Researcher: The target is a cytoplasmic protein from Zoopagomycota: MSKTTAANRGTLTVRLIKSFEYRTFKNIVLRDVDFAHTTAGELKARIQTEIHTASGMKPFRTVPYDTLKIYTKAHGAKMANQTNNLIINLDNNEWILSNDHDMLDYHGIGHETEISYYNREAFEQFKHNPEVKW

The starting nanobody, numbered sequentially along its chain, is: QVQLQESGGGLVQAGGSLRLSCAVSGITASKAYMYWYRQAPGKQRELVAIIISSGIIFYADSAKGRFTISRDNTKNTVYLQMDNLKPEDTAVYYCNAIYKFSEYWGQGTQVTVSS

A model of the two together, with the target as the first chain:
Amino acid sequence: MSKTTAANRGTLTVRLIKSFEYRTFKNIVLRDVDFAHTTAGELKARIQTEIHTASGMKPFRTVPYDTLKIYTKAHGAKMANQTNNLIINLDNNEWILSNDHDMLDYHGIGHETEISYYNREAFEQFKHNPEVKW
Amino acid sequence: QVQLQESGGGLVQAGGSLRLSCAVSGITASKAYMYWYRQAPGKQRELVAIIISSGIIFYADSAKGRFTISRDNTKNTVYLQMDNLKPEDTAVYYCNAIYKFSEYWGQGTQVTVSS
């Protein structure tokens, strides 16, 4: 009987952002993540595995995801889960996991943390021409 | 105009080695997310290995410790070195690329591992 999870293991919610202008995203829940022994790069690879193996992910397979950023608002996450709108923190660039070799817990990532995963080039293009299309 | 051409498959005895090549044209492999998949008869296609544009590598559990993905940027080619091959590695192996929001597939190369 496995009653316990190590204190450094838990669940992450990943917001996969397909489109900034159409605010298209999907949440992935990653279970049993070891925050002290998983790097940002390994997290990216695990997410890519989910995108390419799980059912219903085909619309997201063509996005070249490269950037993880800690998501800062639980209320925004709830509203985004009920719509196809994308909400991303345009500030707080220090919340980007810029070093793929960093362990997740170094950035304060733990159980039930929400993280955005997106394409940096697409985000930069959106910032230069921030139109929302429906 | 984008082409992924796999080669290097064939028949090999268990315990043997093969190196698969994926020659890439029409896109730059080092700026793409490159994947190896395989499909055994009667089974769904499964991921084997990933090399993303930054060079980060991931292996499926079935490949860890036996297979190595690599990329030669001067030849625009991705490789899969397969060592200690087992009969359950028998499959058609496919190269796959994600580049600028588009997905590309090769036609596959057959790998057959005899006992």

Modeller: All structures and effects here come from computation, and none from experiment.

Researcher: The first mutant carries F58D, in the binder's CDR2. What does the phenylalanine touch?

Modeller: That is unknown, since the model cannot place the starting nanobody with confidence. The mutation is predicted to be beneficial, and this mutant becomes the incumbent, the design to beat. D58 sits against the target's A45 and hydrogen bonds to its T49. A small polar group probably suits this spot on the helix better than an aromatic ring.

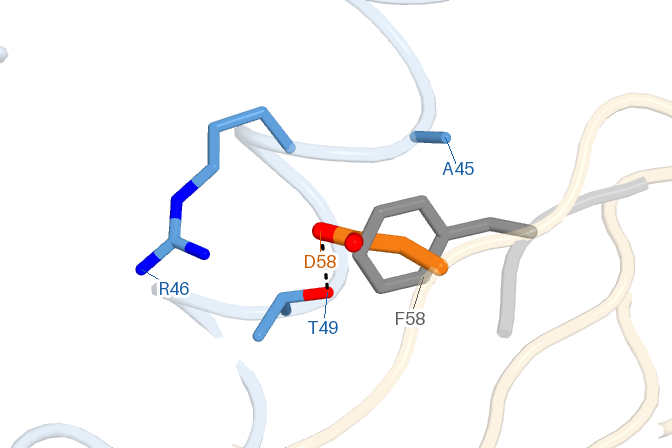
F58D beside the target's A45, R46 and T49, with the old side chain gray, the new one orange and target residues blue. These views use one predicted model apiece and draw its polar contacts as dashes; some don't hold up in repeat predictions, and the text doesn't count them.

Researcher: What about I98V, in CDR3?

Modeller: I98 rests on T62, in a target loop. The change is predicted to be neutral, so the incumbent stays. Valine reaches T62 too, which suggests that isoleucine's extra carbon adds little.

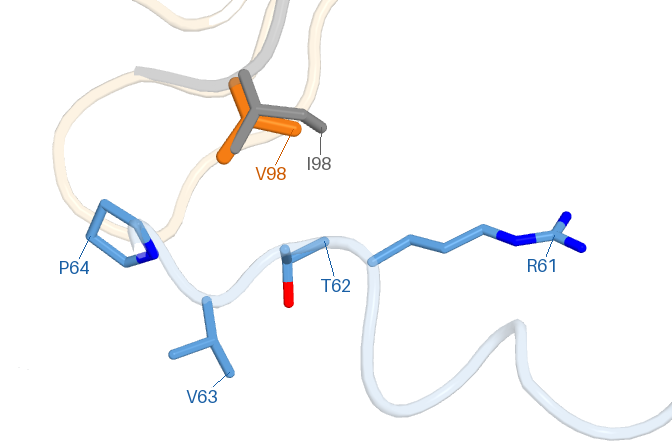
I98V with the target's R61, T62, V63 and P64.

Researcher: And S54N together with F101N?

Modeller: S54, in CDR2, hydrogen bonds to the target's D100, while F101, in CDR3, lies on the target's V63, P64 and N119. By the model, this mutant is far less likely to bind, and its position on the target becomes uncertain. Taking a ring away from nonpolar valine and proline is a plausible cause, but the two mutations cannot be separated.

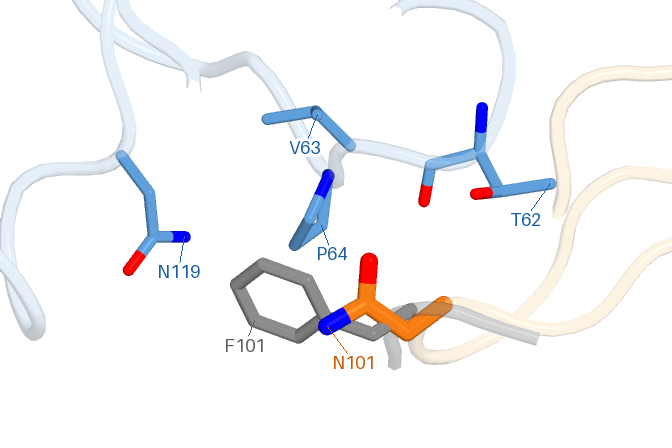
F101N with the target's T62, V63, P64 and N119.

Researcher: What does I52T do?

Modeller: I52, in CDR2, packs against the target's A45. Threonine is predicted to be strongly deleterious, leaving no reliable binding mode. It keeps isoleucine's branching but is shorter and carries a hydroxyl, so it probably covers the alanine's methyl group poorly.

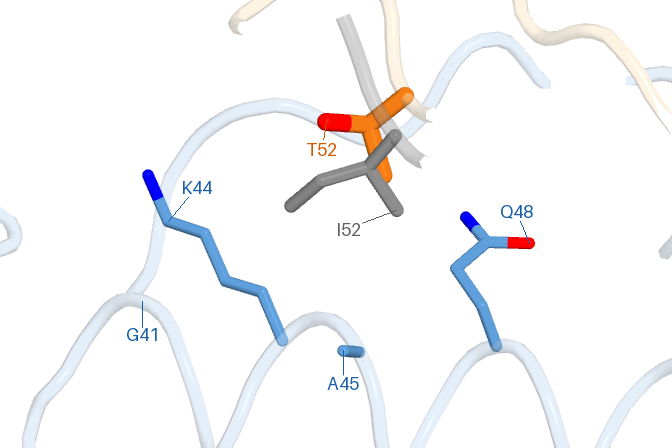
I52T with the target's G41, K44, A45 and Q48.

Researcher: Suppose I52W is paired with I98G.

Modeller: Those isoleucines contact the target's A45 and T62, respectively. The pair makes binding much less likely, by the model, which no longer settles on a complex. Tryptophan may crowd the helix, while glycine removes the side chain that meets T62 and may loosen CDR3. Either could be responsible.

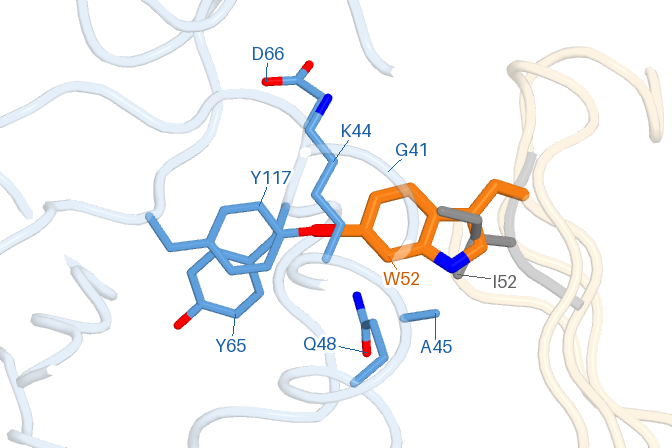
I52W with the target's G41, K44, A45, Q48, Y65, D66 and Y117.

Researcher: How does F101W fare?

Modeller: The phenylalanine covers the target's V63, P64 and N119. Tryptophan is predicted to be beneficial, and joins D58 in the new incumbent. It touches the same residues, so the gain presumably comes from a broader ring covering the same loop surface more fully.

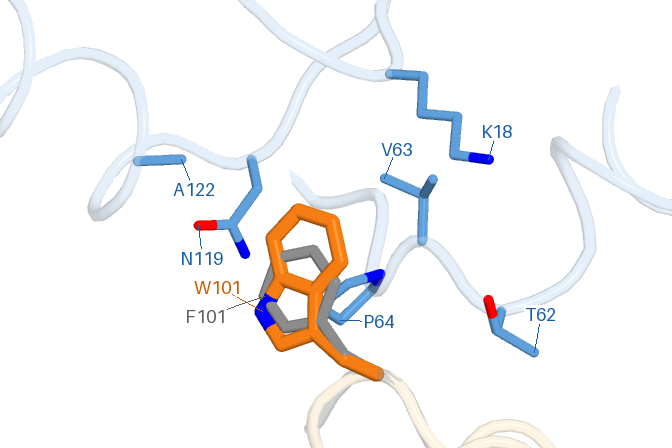
F101W with the target's K18, T62, V63, P64, N119 and A122.

Researcher: Now take D58F with W101L.

Modeller: D58 contacts the target's A45 and hydrogen bonds to T49, and W101 lies over V63, P64 and N119. The predicted effect is severely deleterious, with no dependable placement. Phenylalanine restores the starting residue and cannot make that hydrogen bond, while leucine lacks a broad, flat face. Both may contribute, in unknown shares.

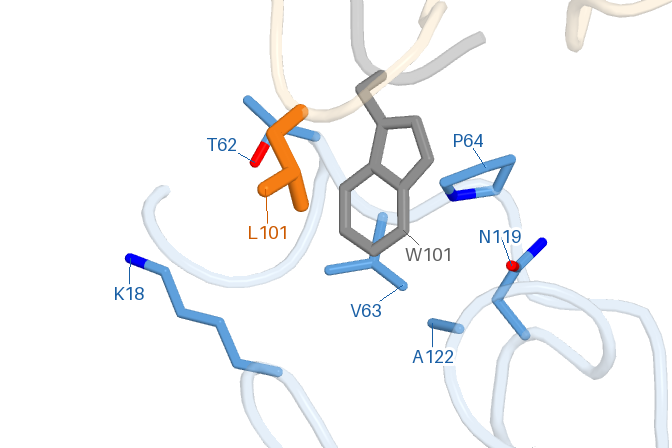
W101L with the target's K18, T62, V63, P64, N119 and A122.

Researcher: What happens with I52D?

Modeller: This again replaces the isoleucine lying on the target's A45. The model finds the mutant far less likely to bind and cannot position it convincingly. Burying a carboxylate against a methyl group would strip away its water with little in return. Together with threonine, this suggests that the site needs a nonpolar side chain.

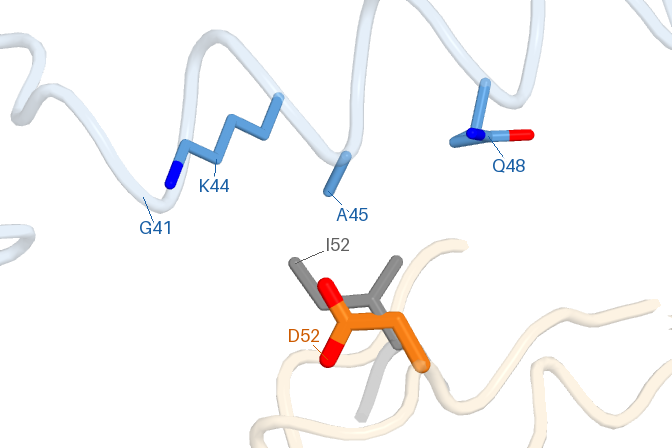
I52D with the target's G41, K44, A45 and Q48.

Researcher: And Y33W combined with K100I?

Modeller: Y33, in CDR1, leans on the target's Q48 and hydrogen bonds to its Y117 and the backbone of its Y65. The binder's K100, in CDR3, has no consistent partner. Together the mutations are predicted to be highly deleterious, and the complex becomes uncertain. Tryptophan may be too bulky near Q48, though an effect of K100I on the loop's shape or solvation is also possible.

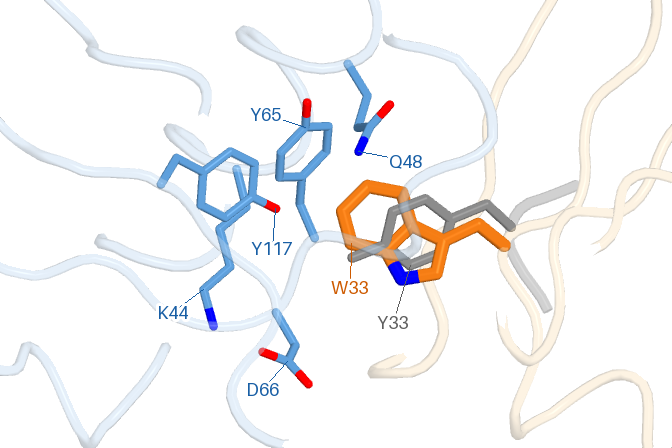
Y33W with the target's K44, Q48, Y65, D66 and Y117.

Researcher: How about Y35T with I98L?

Modeller: Y35, in CDR1, hydrogen bonds to the target's Q48 and H52 and also packs on that histidine. I98 touches the target's T62. This mutant is less likely to bind, by the model. L98 still meets T62, but T35 makes no lasting contact. The binder's L47 and I50 also lose their packing on the target's T53 and T49, respectively. Threonine may be too short to support this face, although the leucine's part is not isolated.

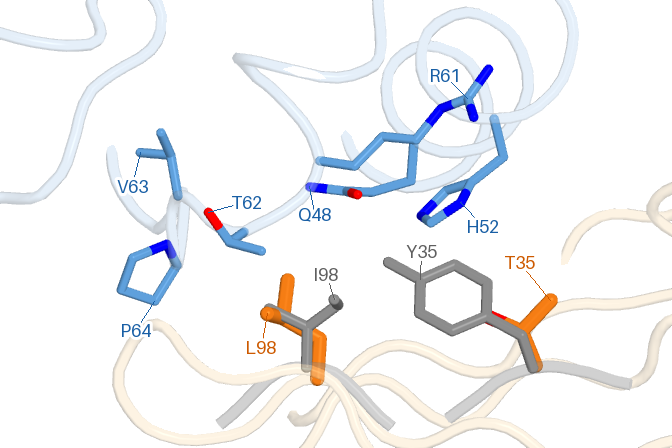
I98L and Y35T with the target's Q48, H52, R61, T62, V63 and P64.

Researcher: What is the effect of I57H, in CDR2?

Modeller: I57 only grazes the target's A45. The prediction is neutral, and the incumbent keeps its isoleucine. Histidine makes the same glancing contact, so this side chain probably lies too far out for its chemistry to matter much.

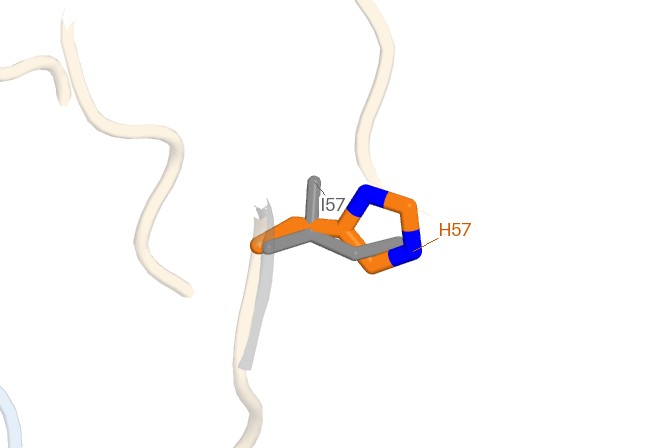
I57H, with no target residue near enough to be drawn.

Researcher: Consider I52A alongside I56T.

Modeller: I52 sits on the target's A45, and I56, also in CDR2, on its G41 and E42. Binding is far less likely, by the model, and no trustworthy arrangement emerges. Both mutations remove nonpolar bulk from the same stretch of helix, where small glycine and alanine allow a close approach. Because position 52 is already sensitive, this says little about I56T alone.

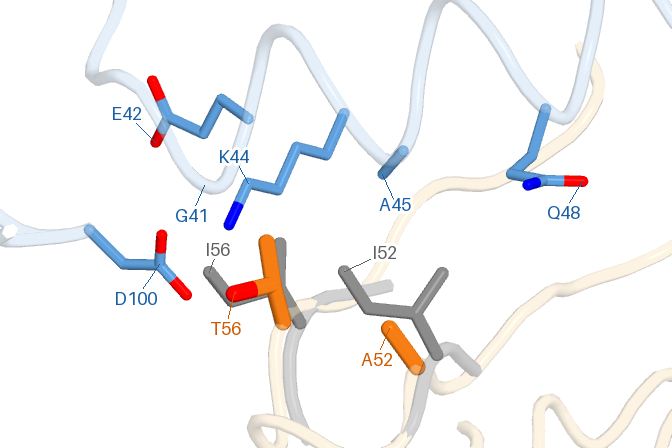
I56T and I52A with the target's G41, E42, K44, A45, Q48 and D100.

Researcher: What does the model make of I50Y?

Modeller: I50, in CDR2, packs against the target's Q48 and T49. Tyrosine is predicted to be very deleterious, with no well-defined complex. A long, rigid ring probably cannot fit where the nanobody lies so close to the helix.

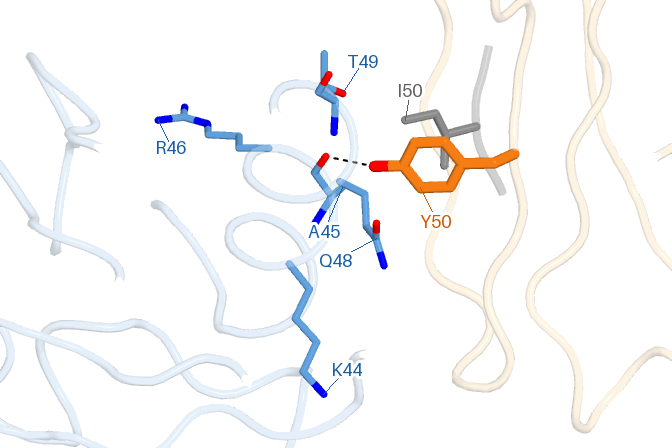
I50Y with the target's K44, A45, R46, Q48 and T49.

Researcher: And I50L?

Modeller: That replaces the same isoleucine on the target's Q48 and T49. The mutant is more likely to bind, by the model, and takes over as incumbent, carrying L50, D58 and W101. Leucine keeps both contacts and also reaches the target's A45. It has the same volume as isoleucine but branches farther from the backbone, so the gain seems to be one of shape.

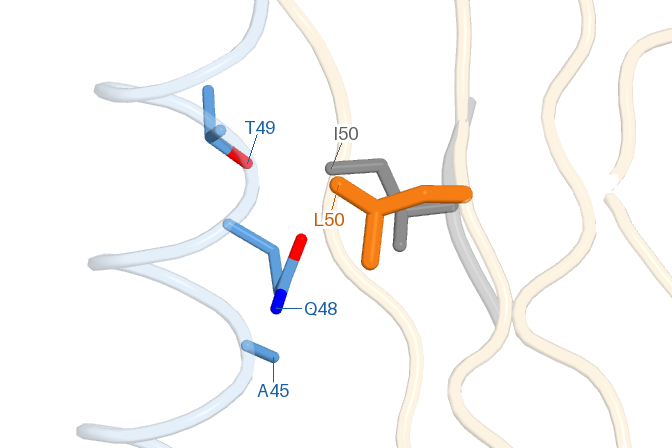
I50L with the target's A45, Q48 and T49.

Researcher: How does D58W compare?

Modeller: The aspartate touches the target's A45 and hydrogen bonds to T49. The swap is predicted to be strongly deleterious. W58 rests on T49, but the hydrogen bond and the A45 contact are gone. A salt bridge appears between the binder's E103 and the target's R61, evidently without compensating. As with phenylalanine, a large ring seems a poor substitute for a compact polar group.

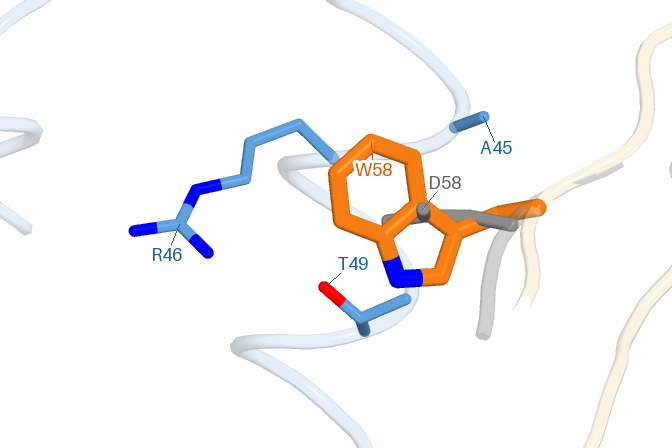
D58W with the target's A45, R46 and T49.

Researcher: What about S54G with D58N?

Modeller: In the incumbent, S54 just brushes the target's D100, while D58 has its contacts with A45 and T49. The combination comes out neutral in the prediction and is not carried forward. G54 has no stable contact, N58 keeps both the packing and the hydrogen bond, and the binder's Y33 gains a contact with the target's P64. Hydrogen bonding may therefore matter more than charge at 58, unless the two mutations offset each other.

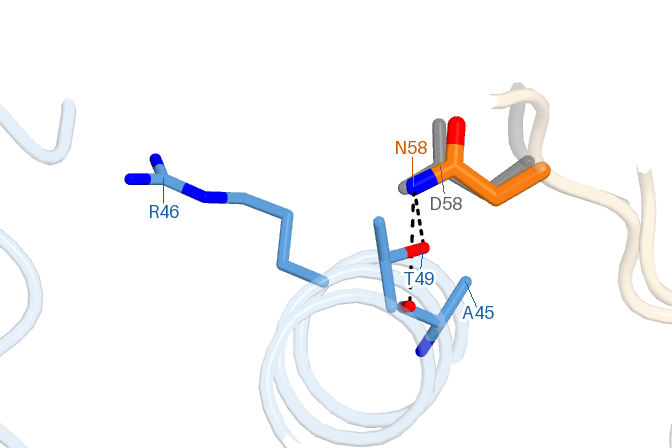
D58N with the target's A45, R46 and T49.

Researcher: And Y33L with Y35M?

Modeller: Y33 packs on the target's Q48 and hydrogen bonds to the backbone of Y65. Y35 hydrogen bonds to the target's Q48 and H52 and lies against H52. By the model, this mutant is far more likely to bind, and it becomes the incumbent. L33 packs on Q48 and H52, and M35 on H52. Elsewhere, the binder's I52 gains the target's K44 and S54 hydrogen bonds to D100, while the binder's Y37 stops packing on H52.

The tyrosines' hydrogen bonds thus appear dispensable. Slimmer, flexible side chains may let the helix seat more snugly while retaining the reach that threonine lacks at 35. Neither mutation can take the credit alone.

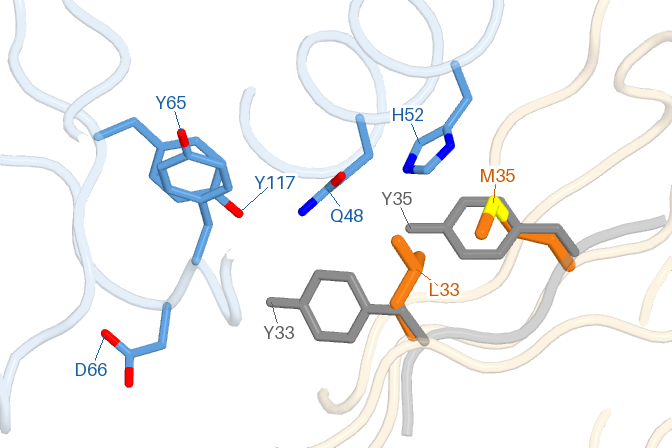
Y33L and Y35M with the target's Q48, H52, Y65, D66 and Y117.

Researcher: Which design is best overall?

Modeller: That one, with Y33L, Y35M, I50L, F58D and F101W. It has a confidently modelled interface and is predicted to be far more likely to bind than the start. Its sequence is: QVQLQESGGGLVQAGGSLRLSCAVSGITASKALMMWYRQAPGKQRELVALIISSGIIDYADSAKGRFTISRDNTKNTVYLQMDNLKPEDTAVYYCNAIYKWSEYWGQGTQVTVSS

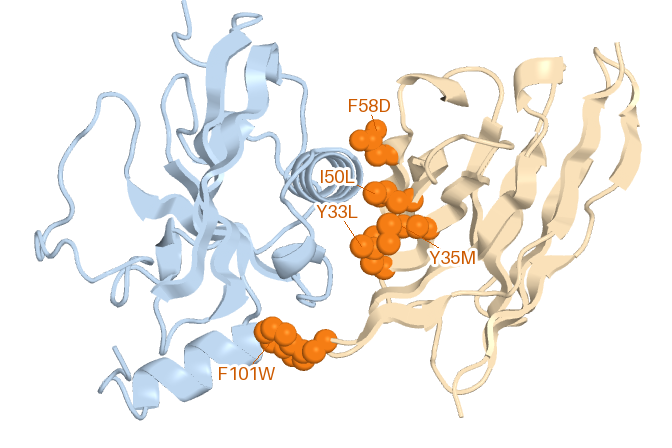
The whole final complex, with the target pale blue, the binder pale orange and the side chains that differ from the start as orange spheres.

Researcher: What does this target want from a binder?

Modeller: The predictions favor medium-sized nonpolar side chains along the target helix from G41 to T53. On the binder, that means leucine at 50, isoleucine at 52, and leucine and methionine together at 33 and 35. I56 and the framework's L47 extend this surface, and Y37 hydrogen bonds to the target's H52, though none of these is varied alone.

At 58 they favor a compact side chain that hydrogen bonds to the target's T49. Aspartate there also forms a salt bridge with the target's R46 in the final model, although asparagine seems tolerated. In CDR3, they favor a broad aromatic at 101 over the target's V63, P64 and N119, and isoleucine or valine at 98 against T62. Position 57 appears permissive.

The predictions argue against large rings at 50 and 58 and short polar or charged residues at 52. Less certainly, since the evidence comes from paired mutations, they also discourage tryptophan at 33, threonine at 35 and losing the ring at 101.